# Designing a nanobody against 16S rRNA (uracil(1498)-N(3))-methyltransferase

The target is 16S rRNA (uracil(1498)-N(3))-methyltransferase: MPEDEAHHALKVLRKKIGDKITVVDGKGGEYESIFENVNVLNCKLKIINRKNNIGGFLKHSIHIGISPPKSHDRLEWFIEKSVELGIQEISFILTENSERKNVKLNRILKRTISSMKQSLKALIPKINDIIPVKEFMENCINNEKFIAYLGEEERNHLIKLAPAQGDYCILIGPEGDFSASEIKKSQKFGFQQVTLGANRLRTETAAVAACHILNLVNEK

The starting nanobody, numbered sequentially along its chain: QVQLQESGGGLVQPGGSLRLSCAASGFNFYELADYWVRQAPEKGLEWVSTIYVATGDTYYADSVKGRFTVSRDNAKNTLYLQMNSLKPEDAAQYYCAKLVLVDPDYLDIYRGQGTQVTVSS

Folding the sequences together gives this model.
């Protein structure tokens, strides 16, 4: 940690509305922020950019694009477990066979914060609101892209295909799976089809399993 | 609803010791860092110490290194500053501050009203 960043308290206590400051969390997180409200006993800062700068070695990064499970409880279970496993980014995708077309983003964000308090060392994951899966595929910038699809043919397991220290995105579909049109589109945008194993899993279970598999790739 | 309450200030002779406390209540946020700052009469705010919540790492201004120790008691949600070998130049109003993540888009920093430390022979 740069010792000069420890002076943030002085800068924050003297700043005016509209001023910029970069704040660090002591574990590699950086938050570019702008003061929105300043009074004697508190200041409110809007985060405009985040950086995760972890040492001199590349760290793996896990982004899950998930079709939201049917119930809020199942969705919140996924949030809780993926935060516990150290996920970096969650996106909700709307597929042809999705059972839900909307998510309650404010509720999800509150659950994310609650889950982080239990894990003190985790960085806050980025949470993206639901968009059509084909739009998501077109704009995905992760280097290692996967789609979990059972299909009729054998598929290589995620653990075999994912390289160590990758910047991963994996798409997890609803129980009714992705449509043939969606699979064709995913191939066009460089998503590799994978299996997570022989058993059919519920959406939230598959997402947590994928997260853990990607962590395991980086333990050996 | 969020409150920070400093205590432990007072009058002490040069070379003496004091322990300041900062009790926090109403904090249901992800905590990032705690700070001590001070302000002497006719002077601006001076940073004294930082402790990062995630790592426990501590940092000090050069003027207090080796004499002051910052610590936390997470169970009591209380921040401490142990001040040893106090000098007249340490006399000031001492404030604690907390930096928290209130949601994915917002940080807040809160400050208490302070406690007075006076050092005189």
């Amino acid at each position: 940690m740069p010792e000069d960043e420890a002076h943030h308290a002085l800068k924050v206590l003297r700043k005016k509305i509209g001023d910029k400051i970069t704040v660090v969390d002591g574990k590699g997180g950086e938050y570019e922020s702008i003061f929105e409200n300043v009074n004697v006993l508190n200041c409110k800062l809007k985060i405009i950019n985040r950086k995760n700068n972890i040492g001199g070695f590349l760290k793996h990064s896990i982004h899950i694009g998930i079709s939201p499970p049917k119930s809020h409880d199942r969705l919140e279970w996924f949030i809780e477990k993926s935060v516990e496993l150290g996920i970096q980014e969650i996106s909700f995708i709307l597929t042809e066979n999705s059972e839900r077309k909307n998510v309650k983003l404010n509720r999800i964000l509150k659950r994310t914060i609650s889950s982080m308090k239990q894990s003190l060392k985790a960085l806050i994951p980025k949470i993206n609101d639901i968009i059509p899966v084909k739009e998501f595929m077109e704009n995905c910038i992760n280097n290692e892209k996967f789609i979990a699809y059972l299909g009729e043919e054998e598929r290589n397991h995620l653990i075999k295909l994912a390289p160590a220290q990758g910047d991963y995105c994996i798409l997890i579909g609803p129980e009714g799976d992705f449509s043939a049109s969606e699979i064709k589109k995913s191939q066009k945008f460089g998503f590799q089809q994978v299996t997570l194993g022989a058993n059919r899993l519920r959406t939230e279970t598959a997402a947590v399993a994928a997260c853990h598999i990607l962590n395991l790739v980086n333990e050996k | 609803q969020v409150q920070l309450q400093e205590s432990g200030g007072g009058l002490v002779q040069p070379g003496g010791s004091l322990r300041l406390s900062c009790a926090a209540s109403g904090f249901n946020f992800y905590e990032l860092a705690d700070y001590w700052v001070r302000q002497a009469p006719e002077k601006g705010l001076e940073w004294v110490s930082t402790i990062y919540v995630a790592t426990g790492d501590t940092y000090y201004a050069d003027s207090v290194k080796g004499r002051f120790t910052v610590s936390r008691d997470n169970a009591k949600n209380t921040l401490y500053l142990q001040m040893n070998s106090l000098k007249p130049e340490d006399a000031a109003q001492y404030y604690c501050a907390k930096l928290v993540l209130v949601d994915p888009d917002y940080l807040d920093i809160y400050r208490g009203q302070g406690t007075q430390v006076t050092v005189s022979s």

All structures and effects on binding described here are inferred by computation, not observed in experiments.

## CDR1 and CDR3

Round 1 makes N28Y in the binder's CDR1 and P104G in its CDR3, and predicted binding is about the same. Position 28 loses a backbone hydrogen bond to target K117. Glycine keeps the backbone bond to target R50 but lacks the ring that rested against target L109. The pose shifts, and the starting design remains the reference, on which the next changes are made and judged.

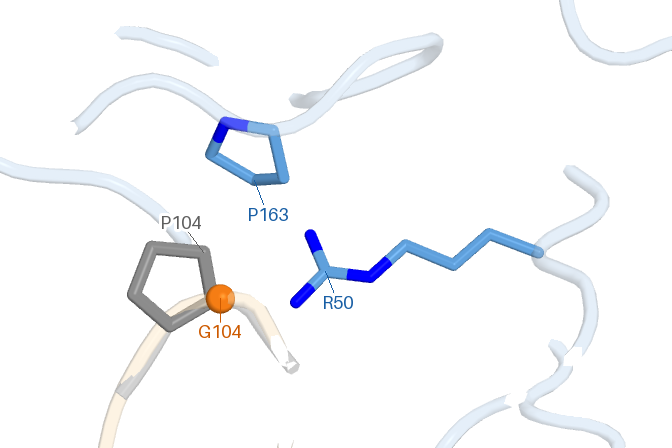
P104G near target R50 and P163, with the old binder laid onto the new pose, the old side chain gray, the new residue orange and the target blue. Each close-up shows one of several predicted models, with close polar atoms joined by dashes; only those that persist from model to model count as bonds in the text.

Round 2 combines Y30F in CDR1 with Y106T and D108S in CDR3, giving a much better predicted binder. F30 still lies against target M116 and K117 but loses the tyrosine's hydrogen bonds. T106 gives up a hydrogen bond to target E36 and most contact with the target's K44–K46 strand, while S108 removes a charge at a marginal contact. Binder P104 and D105 gain contacts with target T112 and K46, respectively. CDR3 may settle more comfortably, though the contacts do not readily explain so large a gain. This becomes the reference.

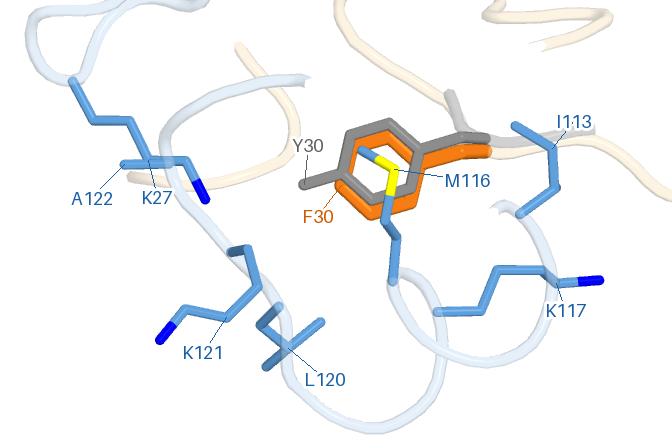
Y30F beside target K27, M116, K117 and L120.

## The CDR2 tyrosines

Round 3 tries Y52R and Y59F, which together are expected to reduce affinity sharply. In the reference, binder Y52 covers target V24, D25 and G26, and binder Y59 meets target E3. The variant cannot be placed reliably. Arginine might seem suited to the nearby aspartate, but it may be a poor substitute for a flat ring lying across this surface.

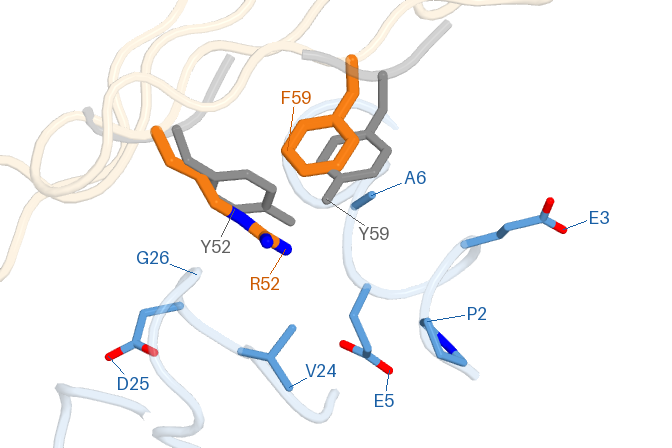
Y52R and Y59F near target E3, V24, D25 and G26.

## Along the target's helix and strands

Round 4 pairs N28V with D103I, and the result is a far poorer predicted binder. Binder N28 only grazes target K117, and D103 in CDR3 rests against target L109. Both polar residues become branched and hydrophobic, which could disturb their loops, but there is no trustworthy pose to show the cause.

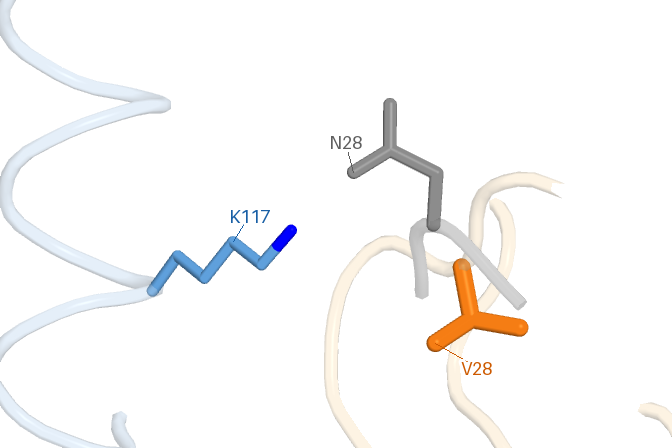
N28V next to target K117.

Round 5 introduces A97I, L107W and S108F in CDR3 and is expected to reduce affinity greatly. Binder L107 normally nestles among target V23, L45 and I47, pairing its backbone with that of target L45. No convincing complex emerges. All three side chains grow, so crowding is plausible.

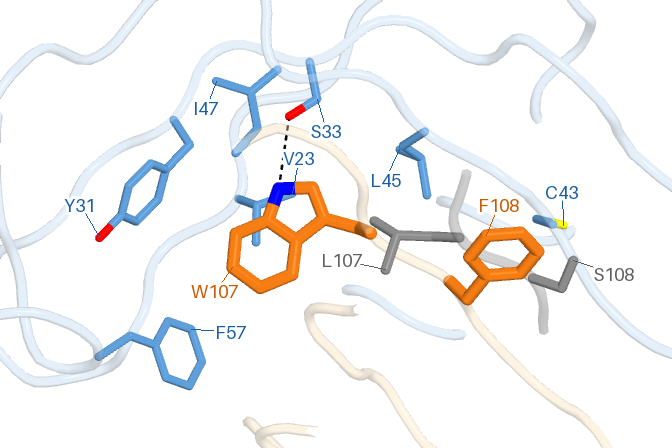
L107W and S108F around target V23, C43, L45 and I47.

Round 6, with L99F and P104V in CDR3, yields a much poorer predicted binder. F99 reaches beyond target V23 to H8, V12 and L45. V104 keeps most of the proline's contacts but loses target I127, and the salt bridge from binder D105 to target R50 disappears. These losses may matter, but they explain the drop only weakly. Wider contact does not guarantee a better fit.

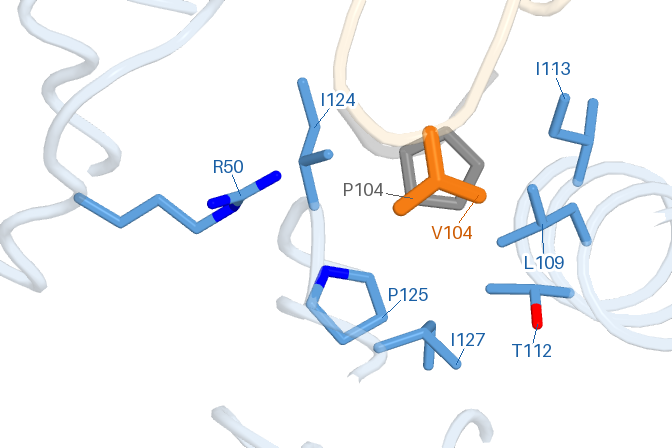
P104V among target R50, L109, T112, I113 and I127.

## The tip of CDR3

Round 7 makes P104Y, D105Y and T106Y, producing a poorer predicted binder. Binder P104 sits against target L109, T112, I113 and I127, whereas Y104 lies by target R50, S61 and Q88. Y105 exchanges the salt bridge for a hydrogen bond to target E89, and Y106 recovers its starting contacts. These additions apparently fail to repay leaving a largely hydrophobic patch.

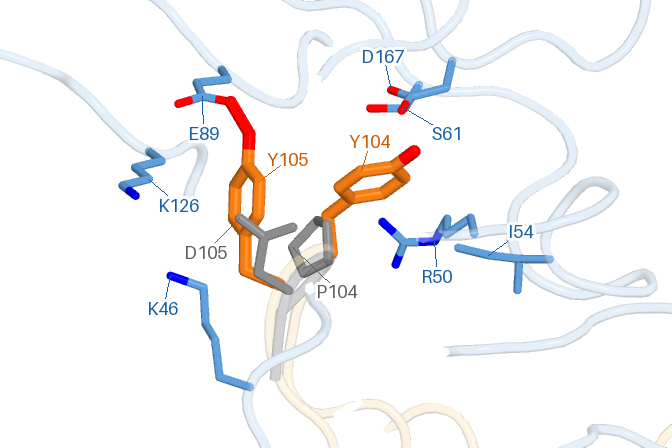
P104Y and D105Y near target R50, S61, E89 and K126, with the old binder laid onto the new pose.

Round 8 brings V102L, P104N and L107Y, which are expected to reduce affinity substantially. Binder V102 only brushes target I113, but the other two positions occupy hydrophobic sites. Burying an amide or hydroxyl without a hydrogen-bond partner is costly. That may apply here, although the variant's placement is too uncertain to tell.

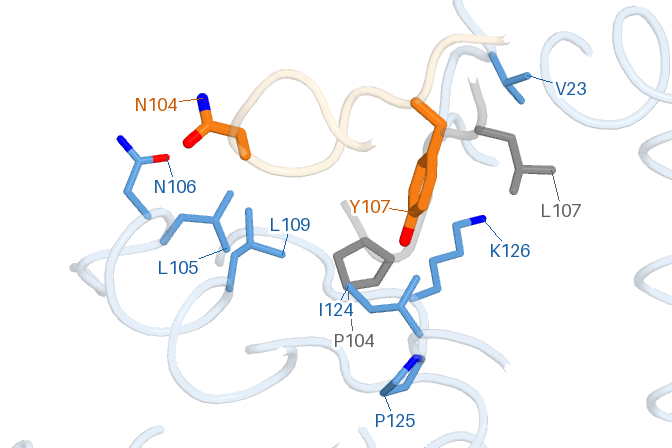
L107Y and P104N with target V23, L109, I124 and P125.

## CDR1 and the CDR3 contacts

Round 9 couples F30M with P104Y and gives a far poorer predicted binder. The pose shifts: M30 meets target F57 instead of M116 and K117, and Y104 again lies by target S61 and Q88. Binder L101, though unchanged, loses target I113, M116 and I124, suggesting that the disturbance spreads across the hydrophobic surface.

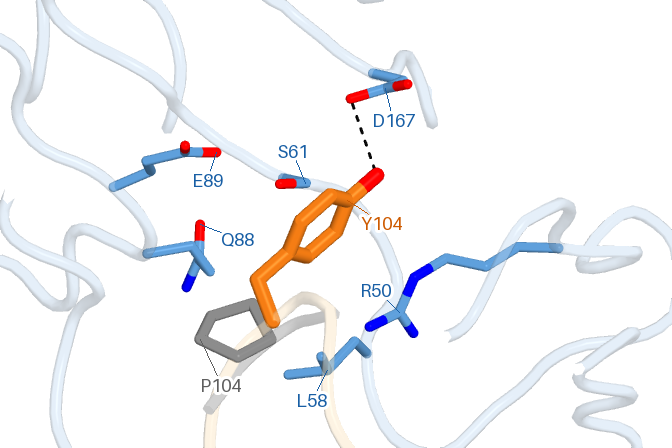
P104Y near target R50, S61 and Q88, with the old binder laid onto the new pose.

Round 10 makes F30Y and Y35H, both in CDR1, and is expected to enhance affinity. The restored hydroxyl hydrogen-bonds to target K27 while the ring stays against target M116 and K117. H35 touches target A9, as the tyrosine did. The added bond is a plausible contributor, but neither change is tested alone. This becomes the reference, retaining T106 and S108.

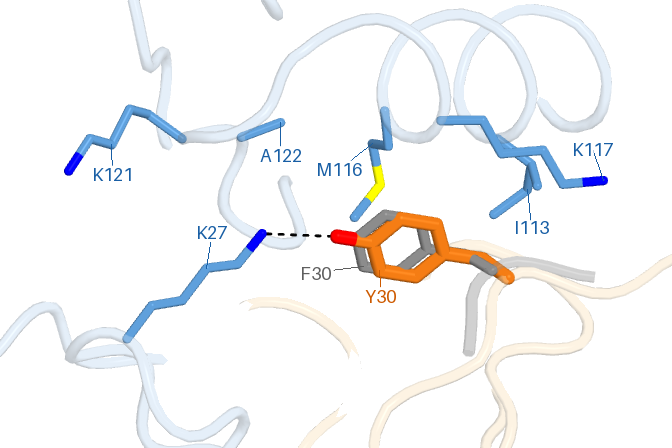
F30Y beside target K27, M116 and K117.

Round 11 tests P104F and D105Y, and the variant is a much poorer predicted binder. In a shifted pose, F104 leaves the proline's patch for neighbors including target L58, Q88 and L123. Y105 keeps its backbone pairing with target I47 but cannot form the salt bridge. Since phenylalanine relocates much as tyrosine does, ring size may matter more than the hydroxyl.

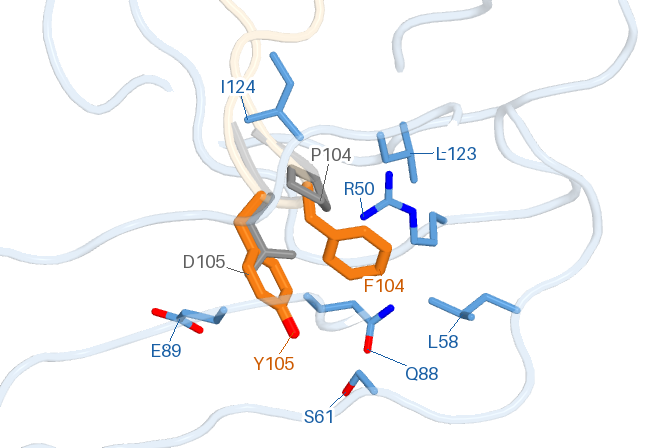
P104F and D105Y near target R50, L58, Q88 and E89, with the old binder laid onto the new pose.

Round 12 applies F29W, L107D and Y110F, a combination expected to reduce affinity severely. In the reference, binder F29 skims target K117 and binder Y110 leans on target N42. No dependable pose results. L107D is the natural suspect, since it puts a charge where leucine meets target V23, L45 and I47.

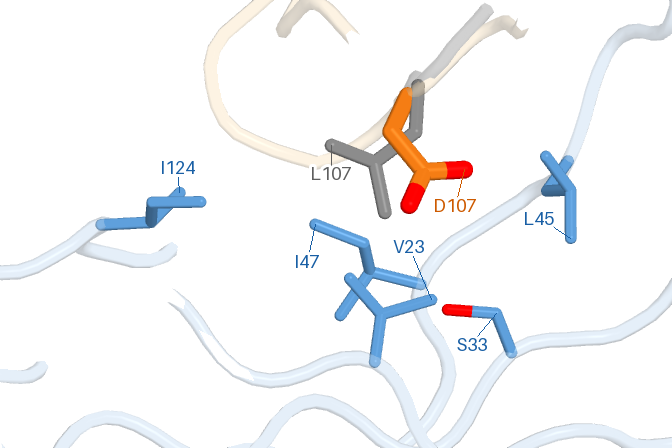
L107D among target V23, L45 and I47, with the variant laid onto the earlier pose.

Round 13 joins Y30L to P104Y, making a far poorer predicted binder. L30 loses target K27, M116 and K117 and meets target F57, as methionine did. Y104 retains only its backbone bond to target R50. Both nonaromatic replacements at position 30 come with P104Y, so their own cost remains unknown.

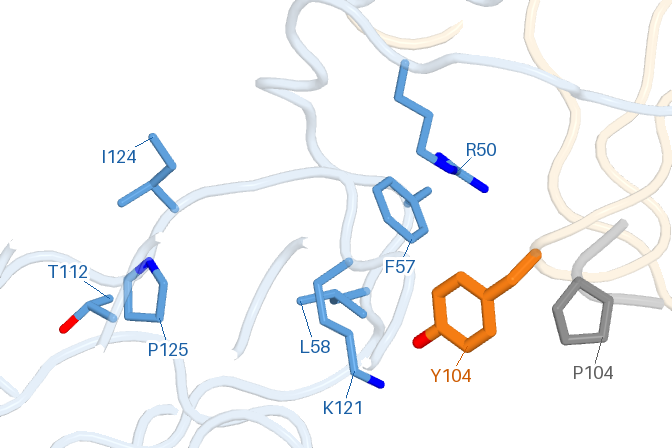
P104Y with target R50, F57, L58 and T112.

## CDR2 and binder L101

Round 14 makes Y52G and L101F and is expected to reduce affinity markedly. Glycine removes a side chain that covers target V24–G26 and hydrogen-bonds to target E5. Phenylalanine adds bulk where binder L101 fits against target I113, M116 and I124. With no credible complex to inspect, a gap and a clash are both possible.

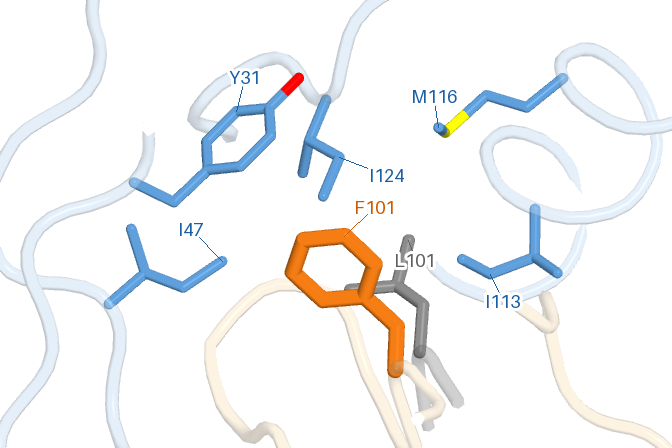
L101F among target I113, M116 and I124, with the variant laid onto the earlier pose.

Round 15 combines N28G, Y52V and Y59W into a much poorer predicted binder. Glycine drops the amide that now bonds to target K117, valine lacks the tyrosine's ring and hydroxyl, and tryptophan enlarges the residue touching target P2. The binding mode is unresolved, as with every replacement of binder Y52, which suggests that this tyrosine matters.

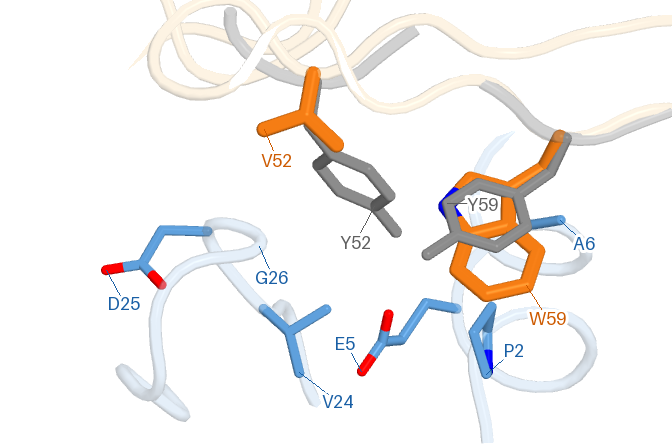
Y52V and Y59W near target P2, E5 and V24–G26, with the variant laid onto the earlier pose.

Round 16 introduces A54R in CDR2 and S108Q in CDR3, which are expected to reduce affinity greatly. Binder A54 abuts target K27, and S108 lightly touches target N42–K44. Arginine could crowd or repel the lysine, but the variant has no reliable placement to confirm this.

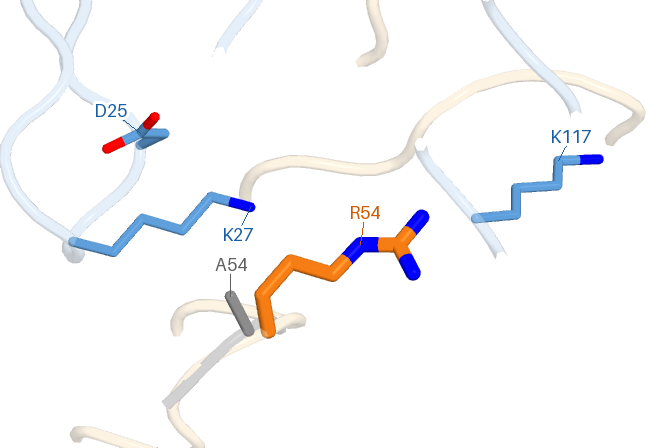
A54R near target D25, K27 and K117, with the variant laid onto the earlier pose.

Round 17 pairs T50W in CDR2 with L101S, giving a far poorer predicted binder. W50 reaches target A6 and H7, where threonine made no lasting contact. S101 hydrogen-bonds to the backbone of target I124 but loses target I113 and M116. Binder N28 and Y30 also lose their bonds to target K117 and K27. The new contacts seem a poor trade for those lost.

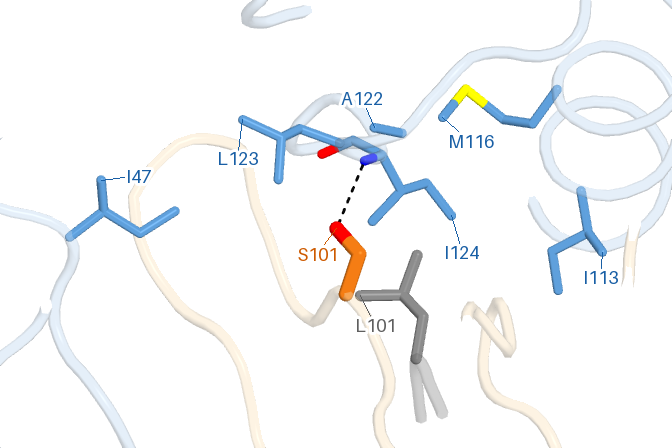
L101S beside target I113, M116, L123 and I124.

## The whole interface

The best design comes from round 10 and differs from the start by Y35H, Y106T and D108S. It is a much better predicted binder than the start, with a moderately confident modelled interface.

Its sequence: QVQLQESGGGLVQPGGSLRLSCAASGFNFYELADHWVRQAPEKGLEWVSTIYVATGDTYYADSVKGRFTVSRDNAKNTLYLQMNSLKPEDAAQYYCAKLVLVDPDTLSIYRGQGTQVTVSS

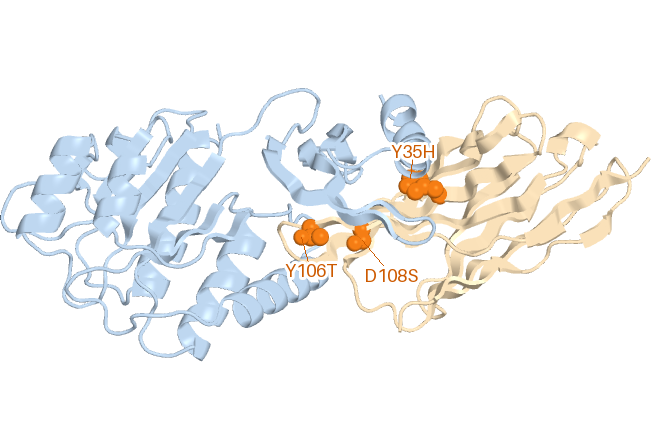
The final complex, with the target pale blue, the binder pale orange and side chains that differ from the start as orange spheres.

## What this target wants

The predictions favor a CDR3 that runs along the target's strand, with binder D105, L107, I109 and framework R111 pairing backbone to backbone with target I47, L45, C43 and L41. They favor leucine at binder positions 101 and 107 for the hydrophobic surfaces, aspartate at 105 for target R50, and small polar residues at 106 and 108. Compact proline suits position 104, although glycine is tolerated alongside N28Y in the starting design.

Elsewhere, the favored binder has an aromatic ring at 30 against target M116 and K117, histidine at 35 by target A9, tyrosine at 52 over target V24–G26, and alanine at 54 beside target K27. Binder framework residues V37, L45 and W47 cover target L13 and A6.

Because every round combines changes, these preferences are inferences. The predictions argue against large rings at binder position 104, bulkier or polar replacements for L101 and L107, arginine at 54, and giving up Y52 or the D105 salt bridge, even when new contacts appear elsewhere.